# Minibinder design against a Bacillota metal-sensing repressor

The starting design was a 68-residue minibinder whose two long helices lay against a helical face of the target, a metal-sensing transcriptional repressor from Bacillota. All structures and binding outcomes described here were computed, not measured.

Target sequence: MKNKNIKAECQNCKKKERLPEEKKKLQNRLNRIEGQVRGLSKMVDDDAYCIDILVQIQAAKSALAAVSRVLLESHMRSCVTKEIKEGNEDEVLDDLMRTIEKMLK

Starting binder sequence: DSERTLERFGEILNEVLELFYSQLMEVIENLELSEEEKEELYEEFNEFEEAMNDIYIEVYDILEERDQ

Co-folded model of the target and the binder:
């Protein structure tokens, strides 16, 4: 049993360029979104109207889309370009297309 | 080959841009945002679009380098 995969596996090794600073920024965004979801729970506990809750849900979805854009950009700059440079373009582009299809549907 | 790879990657990037632009328009149409809030969202998307274009050029350069 061996662990030769240090920070590459722990930091999503295909995106080694994700520095601790960038990871912290992503986590801060997600922490803010967590607060938004907790706010939704409180709106349910209060006498908030369904429409007000639905509007807040749309705001949370927008915040998650922004996180998705940051993650996808980082993935393309690091993993996708590297795999294309190494001649693995068919596999990485197939994986990318599958990911995008799941995000759309 | 490199031409096919670049074309395929460009199509993927267009799908990504279409996906997030559609999400942006949904937010703008369904939320009562100020003009300043709309401008911020458009600017954020424009920065993303510029990043996608930069990556496309980077892939083009990578493929040209491989062909040498």
């Amino acid at each position: 049993m061996k662990n030769k995969n240090i920070k590459a596996e722990c930091q999503n090794c295909k995106k080694k360029e994700r520095l601790p600073e960038e990871k912290k920024k992503l986590q801060n965004r997600l922490n803010r979104i967590e607060g938004q979801v907790r706010g939704l729970s409180k709106m349910v506990d209060d006498d908030a109207y369904c429409i007000d809750i639905l509007v807040q849900i749309q705001a949370a979805k927008s915040a998650l889309a922004a996180v998705s854009r940051v993650l996808l950009e980082s993935h393309m700059r690091s993993c996708v370009t590297k795999e294309i440079k190494e001649g693995n373009e068919d596999e990485v582009l197939d994986d990318l297309m599958r990911t995008i299809e799941k995000m759309l549907k | 080959d490199s031409e096919r790879t670049l074309e395929r990657f460009g199509e993927i990037l267009n799908e990504v841009l279409e996906l997030f632009y559609s999400q942006l328009m949904e937010v703008i149409e369904n939320l009562e945002l100020s003009e300043e809030e709309k401008e911020e969202l458009y600017e954020e998307f424009n920065e993303f679009e510029e990043a996608m274009n930069d990556i496309y050029i980077e892939v083009y350069d990578i493929l040209e380098e491989r062909d040498q």

On binder helix 1, Phe9, Ile12, Leu13, Val16 and Leu19 covered a hydrophobic stretch of the target that included Leu72, Met76, Leu93, Leu96, Met97, Ile100 and Leu104. Binder helix 2 ran along the target from Arg69 to Lys85, and the connecting loop rested on the target's Val55 and Ala59. Salt bridges joined binder Arg4, Arg8, Glu44 and Arg66 to target Asp90, Asp94, Arg69 and Glu89, respectively.

## Round 1: E3K, E15L, F20A

With E3K, E15L and F20A, the binder was predicted to bind better than the starting design. Binder Glu15 had only grazed target Ile100, whereas Leu15 packed against Met97, plausibly a better match for this nonpolar surface. Ala20 gave up the phenylalanine's packing around target Ala65 and Arg69, and binder Gln23 took over, touching Ala65 and hydrogen-bonding to Arg69. Binder Glu44 lost its salt bridge, and position 3 stayed off the interface. All three mutations were carried forward.

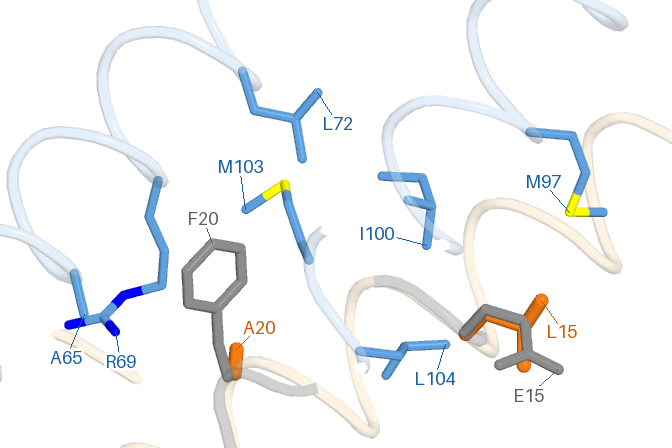
F20A and E15L near target Ala65, Arg69, Met97 and Ile100, with old side chains gray, new ones orange and target residues blue. In every panel, a dashed line is a polar contact in that particular model; the text follows the consensus of the predictions, so the two can differ.

## Round 2: I12W, Q23W, F48E, V59N

The calculation strongly disfavored I12W, Q23W, F48E and V59N relative to the best design so far. It found no reliable pose, so the new contacts were unknown. Tryptophan may have been too large for binder Ile12's place among target Leu93, Leu96 and Met97, but the other mutations also replaced interface residues. The set was discarded.

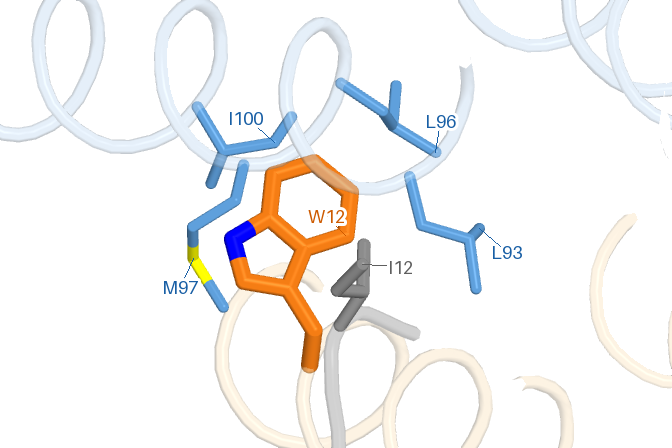
I12W laid onto the earlier design's pose, beside target Leu93, Leu96, Met97 and Ile100.

## Round 3: R8S, F9Y, Q23D, A51G

R8S, F9Y, Q23D and A51G were together expected to hurt badly, and were dropped. Binder Ser8 lost the arginine's salt bridge to target Asp94, Asp23 lost the hydrogen bond to Arg69, and Gly51 scarcely reached Glu73. Binder Tyr9 spread onto target Met76, Val80 and Ile84, but that extra packing apparently could not make up for the losses.

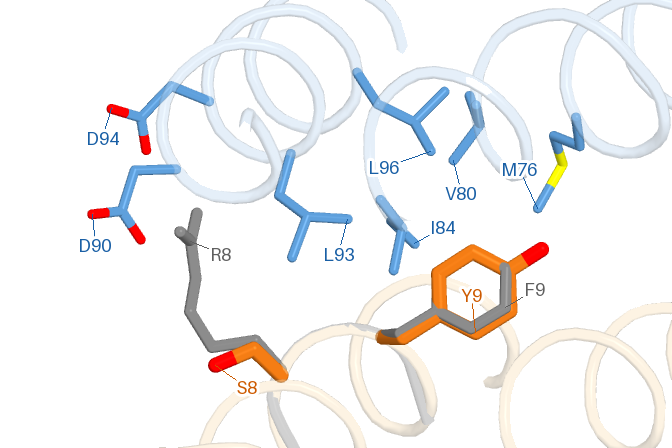
F9Y and R8S with target Met76, Val80, Ile84, Leu93 and Asp94.

## Round 4: A20Q, N30Y, A51P

A variant carrying A20Q, N30Y and A51P was predicted to bind far worse and was not kept. The contacts explained little: binder Gln20 gained a hydrogen bond to target Arg69, Tyr30 still only brushed Gln58, and Pro51 still met Glu73, although binder Leu31 left target Ala59. Proline lacks the backbone NH that a helix needs, so strain in helix 2 was a possible cause.

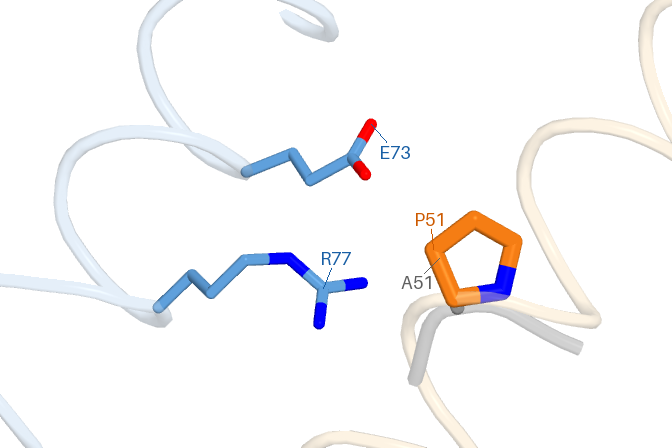
A51P beside target Glu73 and Arg77.

## Round 5: E18Q, K38Q, L41K, D54E

The calculation favored E18Q, K38Q, L41K and D54E over the best design so far. Binder Asp54 had hardly reached target Arg77, while glutamate, one methylene longer, formed a salt bridge with it. Binder Leu15 also gained packing on target Leu104, and Leu31 on Gln58. Positions 18, 38 and 41 made no lasting target contact, so the bridge was the most direct explanation, though it was not tested alone. This variant became the best design so far.

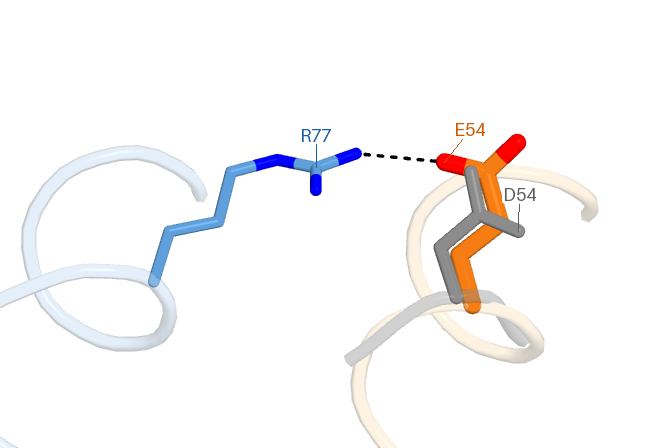
D54E beside target Arg77.

## Round 6: R8M, L13M, L15S, E44W

Combining R8M, L13M, L15S and E44W was expected to hurt severely. Binder Met8 could not replace the arginine's salt bridges to target Asp90 and Asp94, and small, polar Ser15 gave up the packing on Met97 and Leu104. These losses probably outweighed binder Trp44's new contact with target Arg69, while Met13 simply stayed on Met76. None was retained.

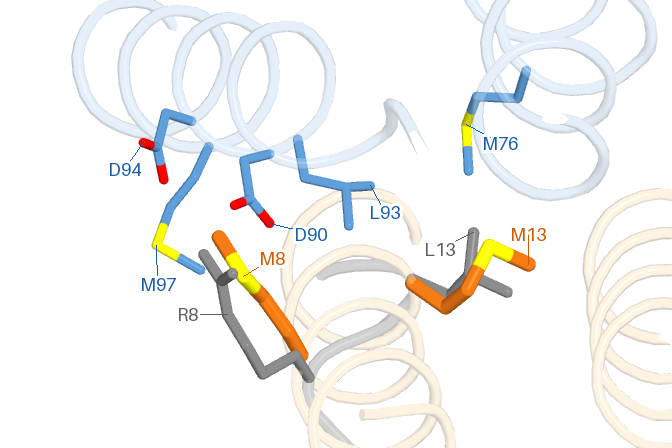
R8M and L13M with target Met76, Asp90, Leu93 and Asp94.

## Round 7: F9Y, L15M, M52W, L63M

F9Y, L15M, M52W and L63M gave a design predicted to bind much worse, which was set aside. Binder Met15 extended to target Ile100 and Glu101, and Trp52 reached Leu72. However, binder Tyr9 traded target Leu93 for Met76, Met63 loosened from Ile84, and Leu13 and Val16 lost Met76 and Leu72, respectively. The bulky tryptophan may have displaced its neighbors.

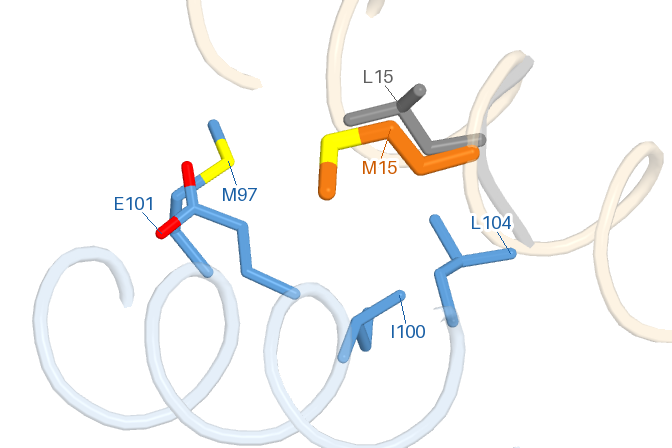
L15M among target Met97, Ile100, Glu101 and Leu104.

## Round 8: K41N, F48L, R66L

K41N, F48L and R66L were disfavored by the calculation and left behind. Binder Arg66 had hydrogen-bonded to the backbone of target Ile84, packed against Lys85 and paired with Glu89. Leucine, with no polar group, kept only the packing, a likely cost. At binder position 48, the contact shifted from target Arg69 to Glu73, and position 41 remained away from the target.

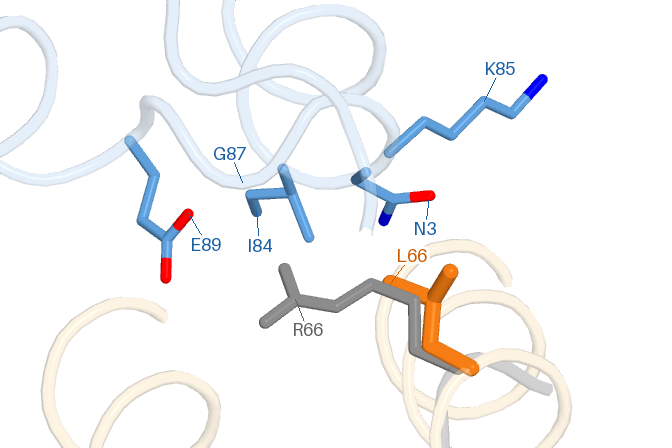
R66L near target Ile84, Lys85, Gly87 and Glu89.

## Round 9: L15F, Q18H, F48L, A51M

Predicted binding was far worse with L15F, Q18H, F48L and A51M, so they were dropped. The mutated sites offered little explanation: binder Phe15 added target Ile100, Leu48 and Met51 kept their partners, and His18 made no steady contact. Elsewhere, binder Leu19, Gln23 and Met52 lost packing on target Met103, Ala65 and Glu73, respectively, perhaps because larger side chains shifted the fit.

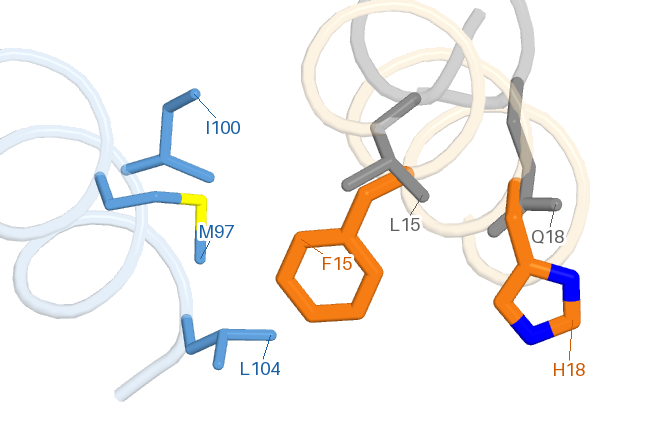
L15F and Q18H near target Met97, Ile100 and Leu104.

## Round 10: L13A, E26P, I55S, R66N

The set L13A, E26P, I55S and R66N was strongly disfavored by the calculation and was not adopted. Binder Ala13 and Ser55 both withdrew from target Met76, and Ser55 barely met Arg77. Binder Asn66 lost the arginine's hydrogen bond and salt bridge, probably being too short as well as uncharged. Pro26 may also have distorted binder helix 1.

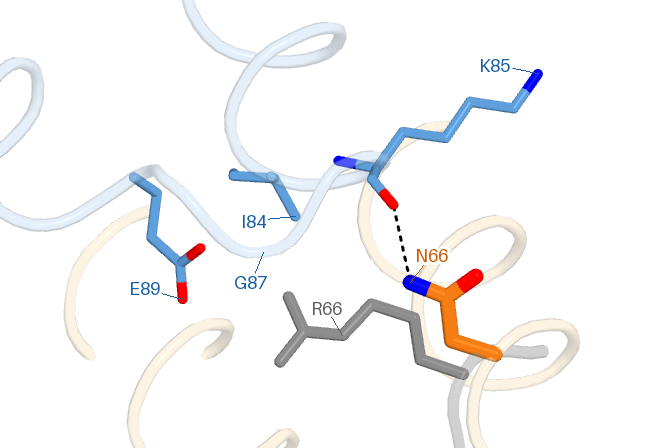
R66N near target Ile84, Lys85 and Glu89.

## Round 11: F9L, I12V, L13A, Q18M

F9L, I12V, L13A and Q18M were expected to hurt, and were discarded. Binder Leu9 only skimmed target Leu93, Val12 held Leu96 but released Leu93 and Met97, and Ala13 left Met76. Shrinking three nearby side chains probably left this hydrophobic surface underfilled, while binder Met18 added only a glancing contact with target Leu104.

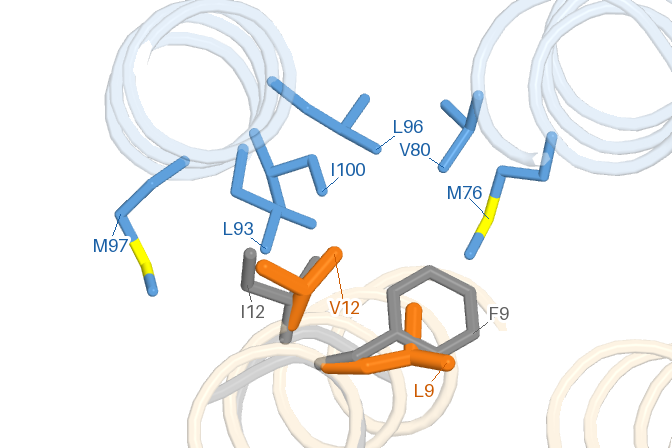
I12V and F9L with target Met76, Leu93, Leu96 and Met97.

## Round 12: L19R, K41G, E54Q

With L19R, K41G and E54Q, the design was predicted to bind worse and was not kept. Binder Arg19 preserved the packing on target Met103 and Leu104 and hydrogen-bonded to the Met103 backbone, but it brought a charge to a nonpolar patch, and Leu15 lost Leu104. Binder Gln54 reduced the salt bridge with target Arg77 to a hydrogen bond. Either could have contributed, as could flexible Gly41 within binder helix 2.

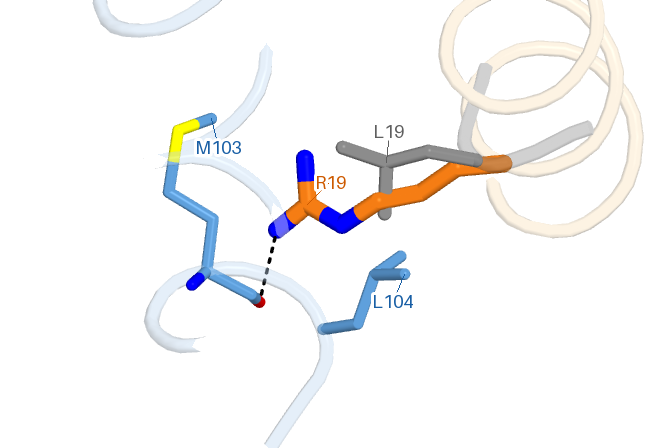
L19R beside target Met103 and Leu104.

## Round 13: I12L, A20L, L31I, R66M

The calculation disfavored I12L, A20L, L31I and R66M, and none went forward. Binder Leu12 exchanged target Leu93 for Met76, Ile31 lost Ala59, and Leu20 came no more into play than alanine had. Binder Met66 lay against target Ile84 and Lys85 without the arginine's polar bonds, again suggesting that packing alone was insufficient there.

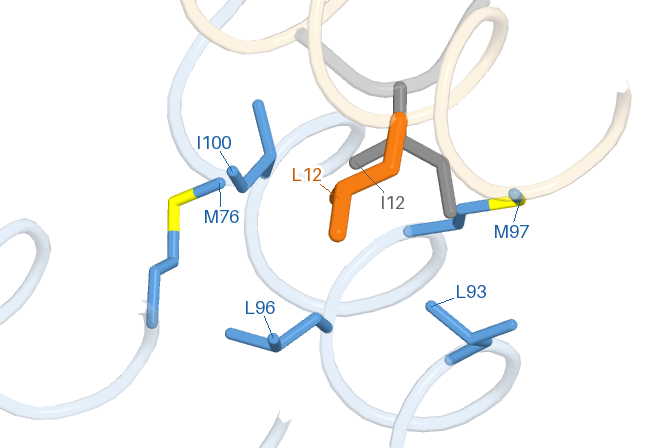
I12L among target Met76, Leu93, Leu96 and Met97.

## Round 14: I12L, Q18Y, I62V

I12L, Q18Y and I62V were expected to hurt binding and were dropped. This time binder Leu12 kept all of isoleucine's partners. Binder Tyr18 packed on target Leu104 while Leu15 lost it, an exchange more than a gain. The shorter binder Val62 released target Thr81, and Arg66 no longer packed on Lys85, so the end of helix 2 may have been less well seated.

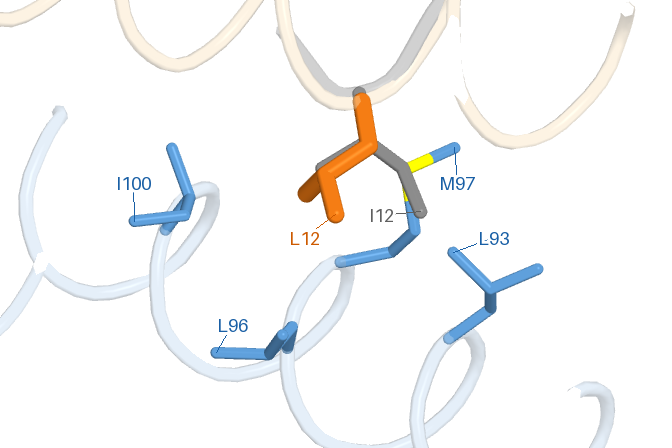
I12L with target Leu93, Leu96, Met97 and Ile100.

## Round 15: Q18E, Q23A, E26D, I55L

The variant with Q18E, Q23A, E26D and I55L was predicted to bind worse and was set aside. Binder Leu55 retained target Met76 and Arg77, and Glu18 reached Leu104. Binder Ala23, however, lost the hydrogen bond to target Arg69 and most of the contact with Ala65, the clearest candidate for the decline. Binder Asp26 also gave up faint contacts with target Gln58 and Lys61.

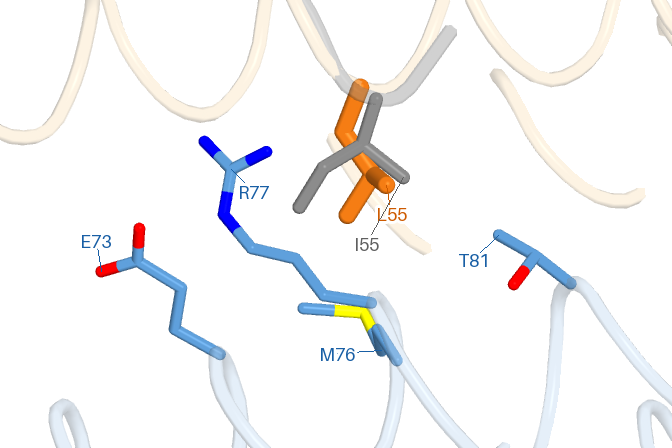
I55L near target Glu73, Met76, Arg77 and Thr81.

## Round 16: L13A, L31F, K41A

L13A, L31F and K41A left predicted binding about the same, so the best design so far stood. In the binder's loop, Phe31 kept target Gln58 and Ala59 and added Ser62. Binder Ala13 nearly lost target Met76, but Val16 moved onto it from Leu72, and Ala41 stayed off the interface. Leu13 therefore seemed dispensable, at least in this combination.

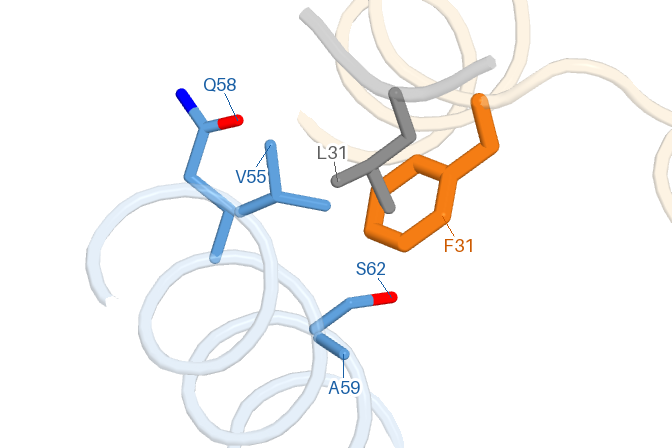
L31F beside target Val55, Gln58, Ala59 and Ser62.

## Round 17: I12M, E58Y, I62Y, R66H

I12M, E58Y, I62Y and R66H were disfavored by the calculation and not retained. Binder Met12 added target Met76, and both new tyrosines hydrogen-bonded to Lys85. Yet binder Tyr62 lost the packing on target Thr81 and Ile84, and His66 made no lasting contact. The new bonds apparently did not replace what isoleucine and arginine had supplied.

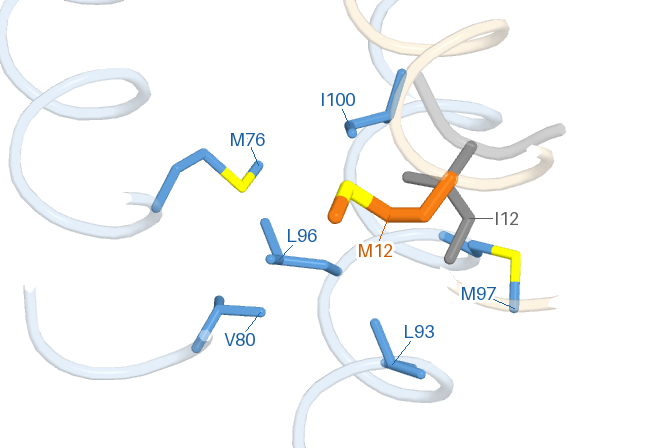
I12M among target Met76, Leu93, Leu96 and Met97.

## Round 18: T5H, R8F, L19Y, I55D

T5H, R8F, L19Y and I55D were expected to hurt greatly, and were discarded. Binder His5 hydrogen-bonded to target Asp90, but Phe8 gave up the salt bridges to Asp90 and Asp94 while adding packing on Met97. Binder Tyr19 lost target Met103. Binder Asp55 left target Met76 and put a negative charge near Glu73, where repulsion was likely.

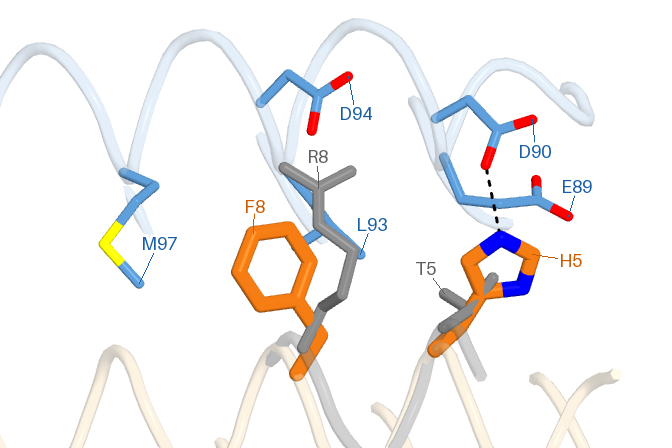
R8F and T5H with target Glu89, Asp90, Leu93, Asp94 and Met97.

## What the target wants from a binder

The best design came from round 5 and carried E3K, E15L, E18Q, F20A, K38Q, L41K and D54E. It was predicted to bind far better than the starting design, with a confidently modelled interface.

Final binder sequence: DSKRTLERFGEILNLVLQLAYSQLMEVIENLELSEEEQEEKYEEFNEFEEAMNEIYIEVYDILEERDQ

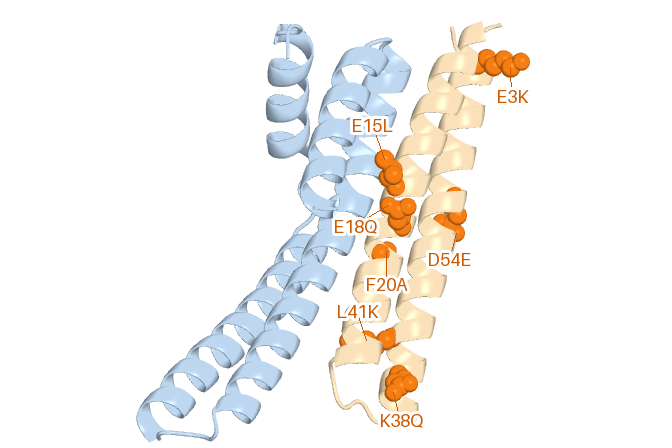
The final complex, with the target pale blue, the binder pale orange and side chains that differ from the start as orange spheres.

Because mutations always came in groups, preferences at single positions remained inferences. On binder helix 1, the predictions favored hydrophobic Phe9, Ile12, Leu15, Val16 and Leu19 against target Leu72, Leu93, Leu96, Met97, Ile100, Met103 and Leu104. On helix 2, they favored Met52 and Ile55 over target Met76, a small Ala51 against Glu73, and Val59, Ile62 and Leu63 around Ile84. Binder positions 13 and 31 appeared more tolerant.

Around this core, the predictions favored long polar side chains: binder Arg8 for target Asp90 and Asp94, Gln23 for Arg69 (alongside a small binder Ala20), Glu54 for Arg77, and Arg66 for Glu89 and the Ile84 backbone. Every variant that replaced either arginine was predicted to bind worse.

The calculation disfavored sets that put proline or glycine in a helix, shrank several core residues at once, or placed an acid at binder position 55 near target Glu73. Larger side chains often added contacts, but such additions generally came with losses elsewhere and no gain in predicted binding.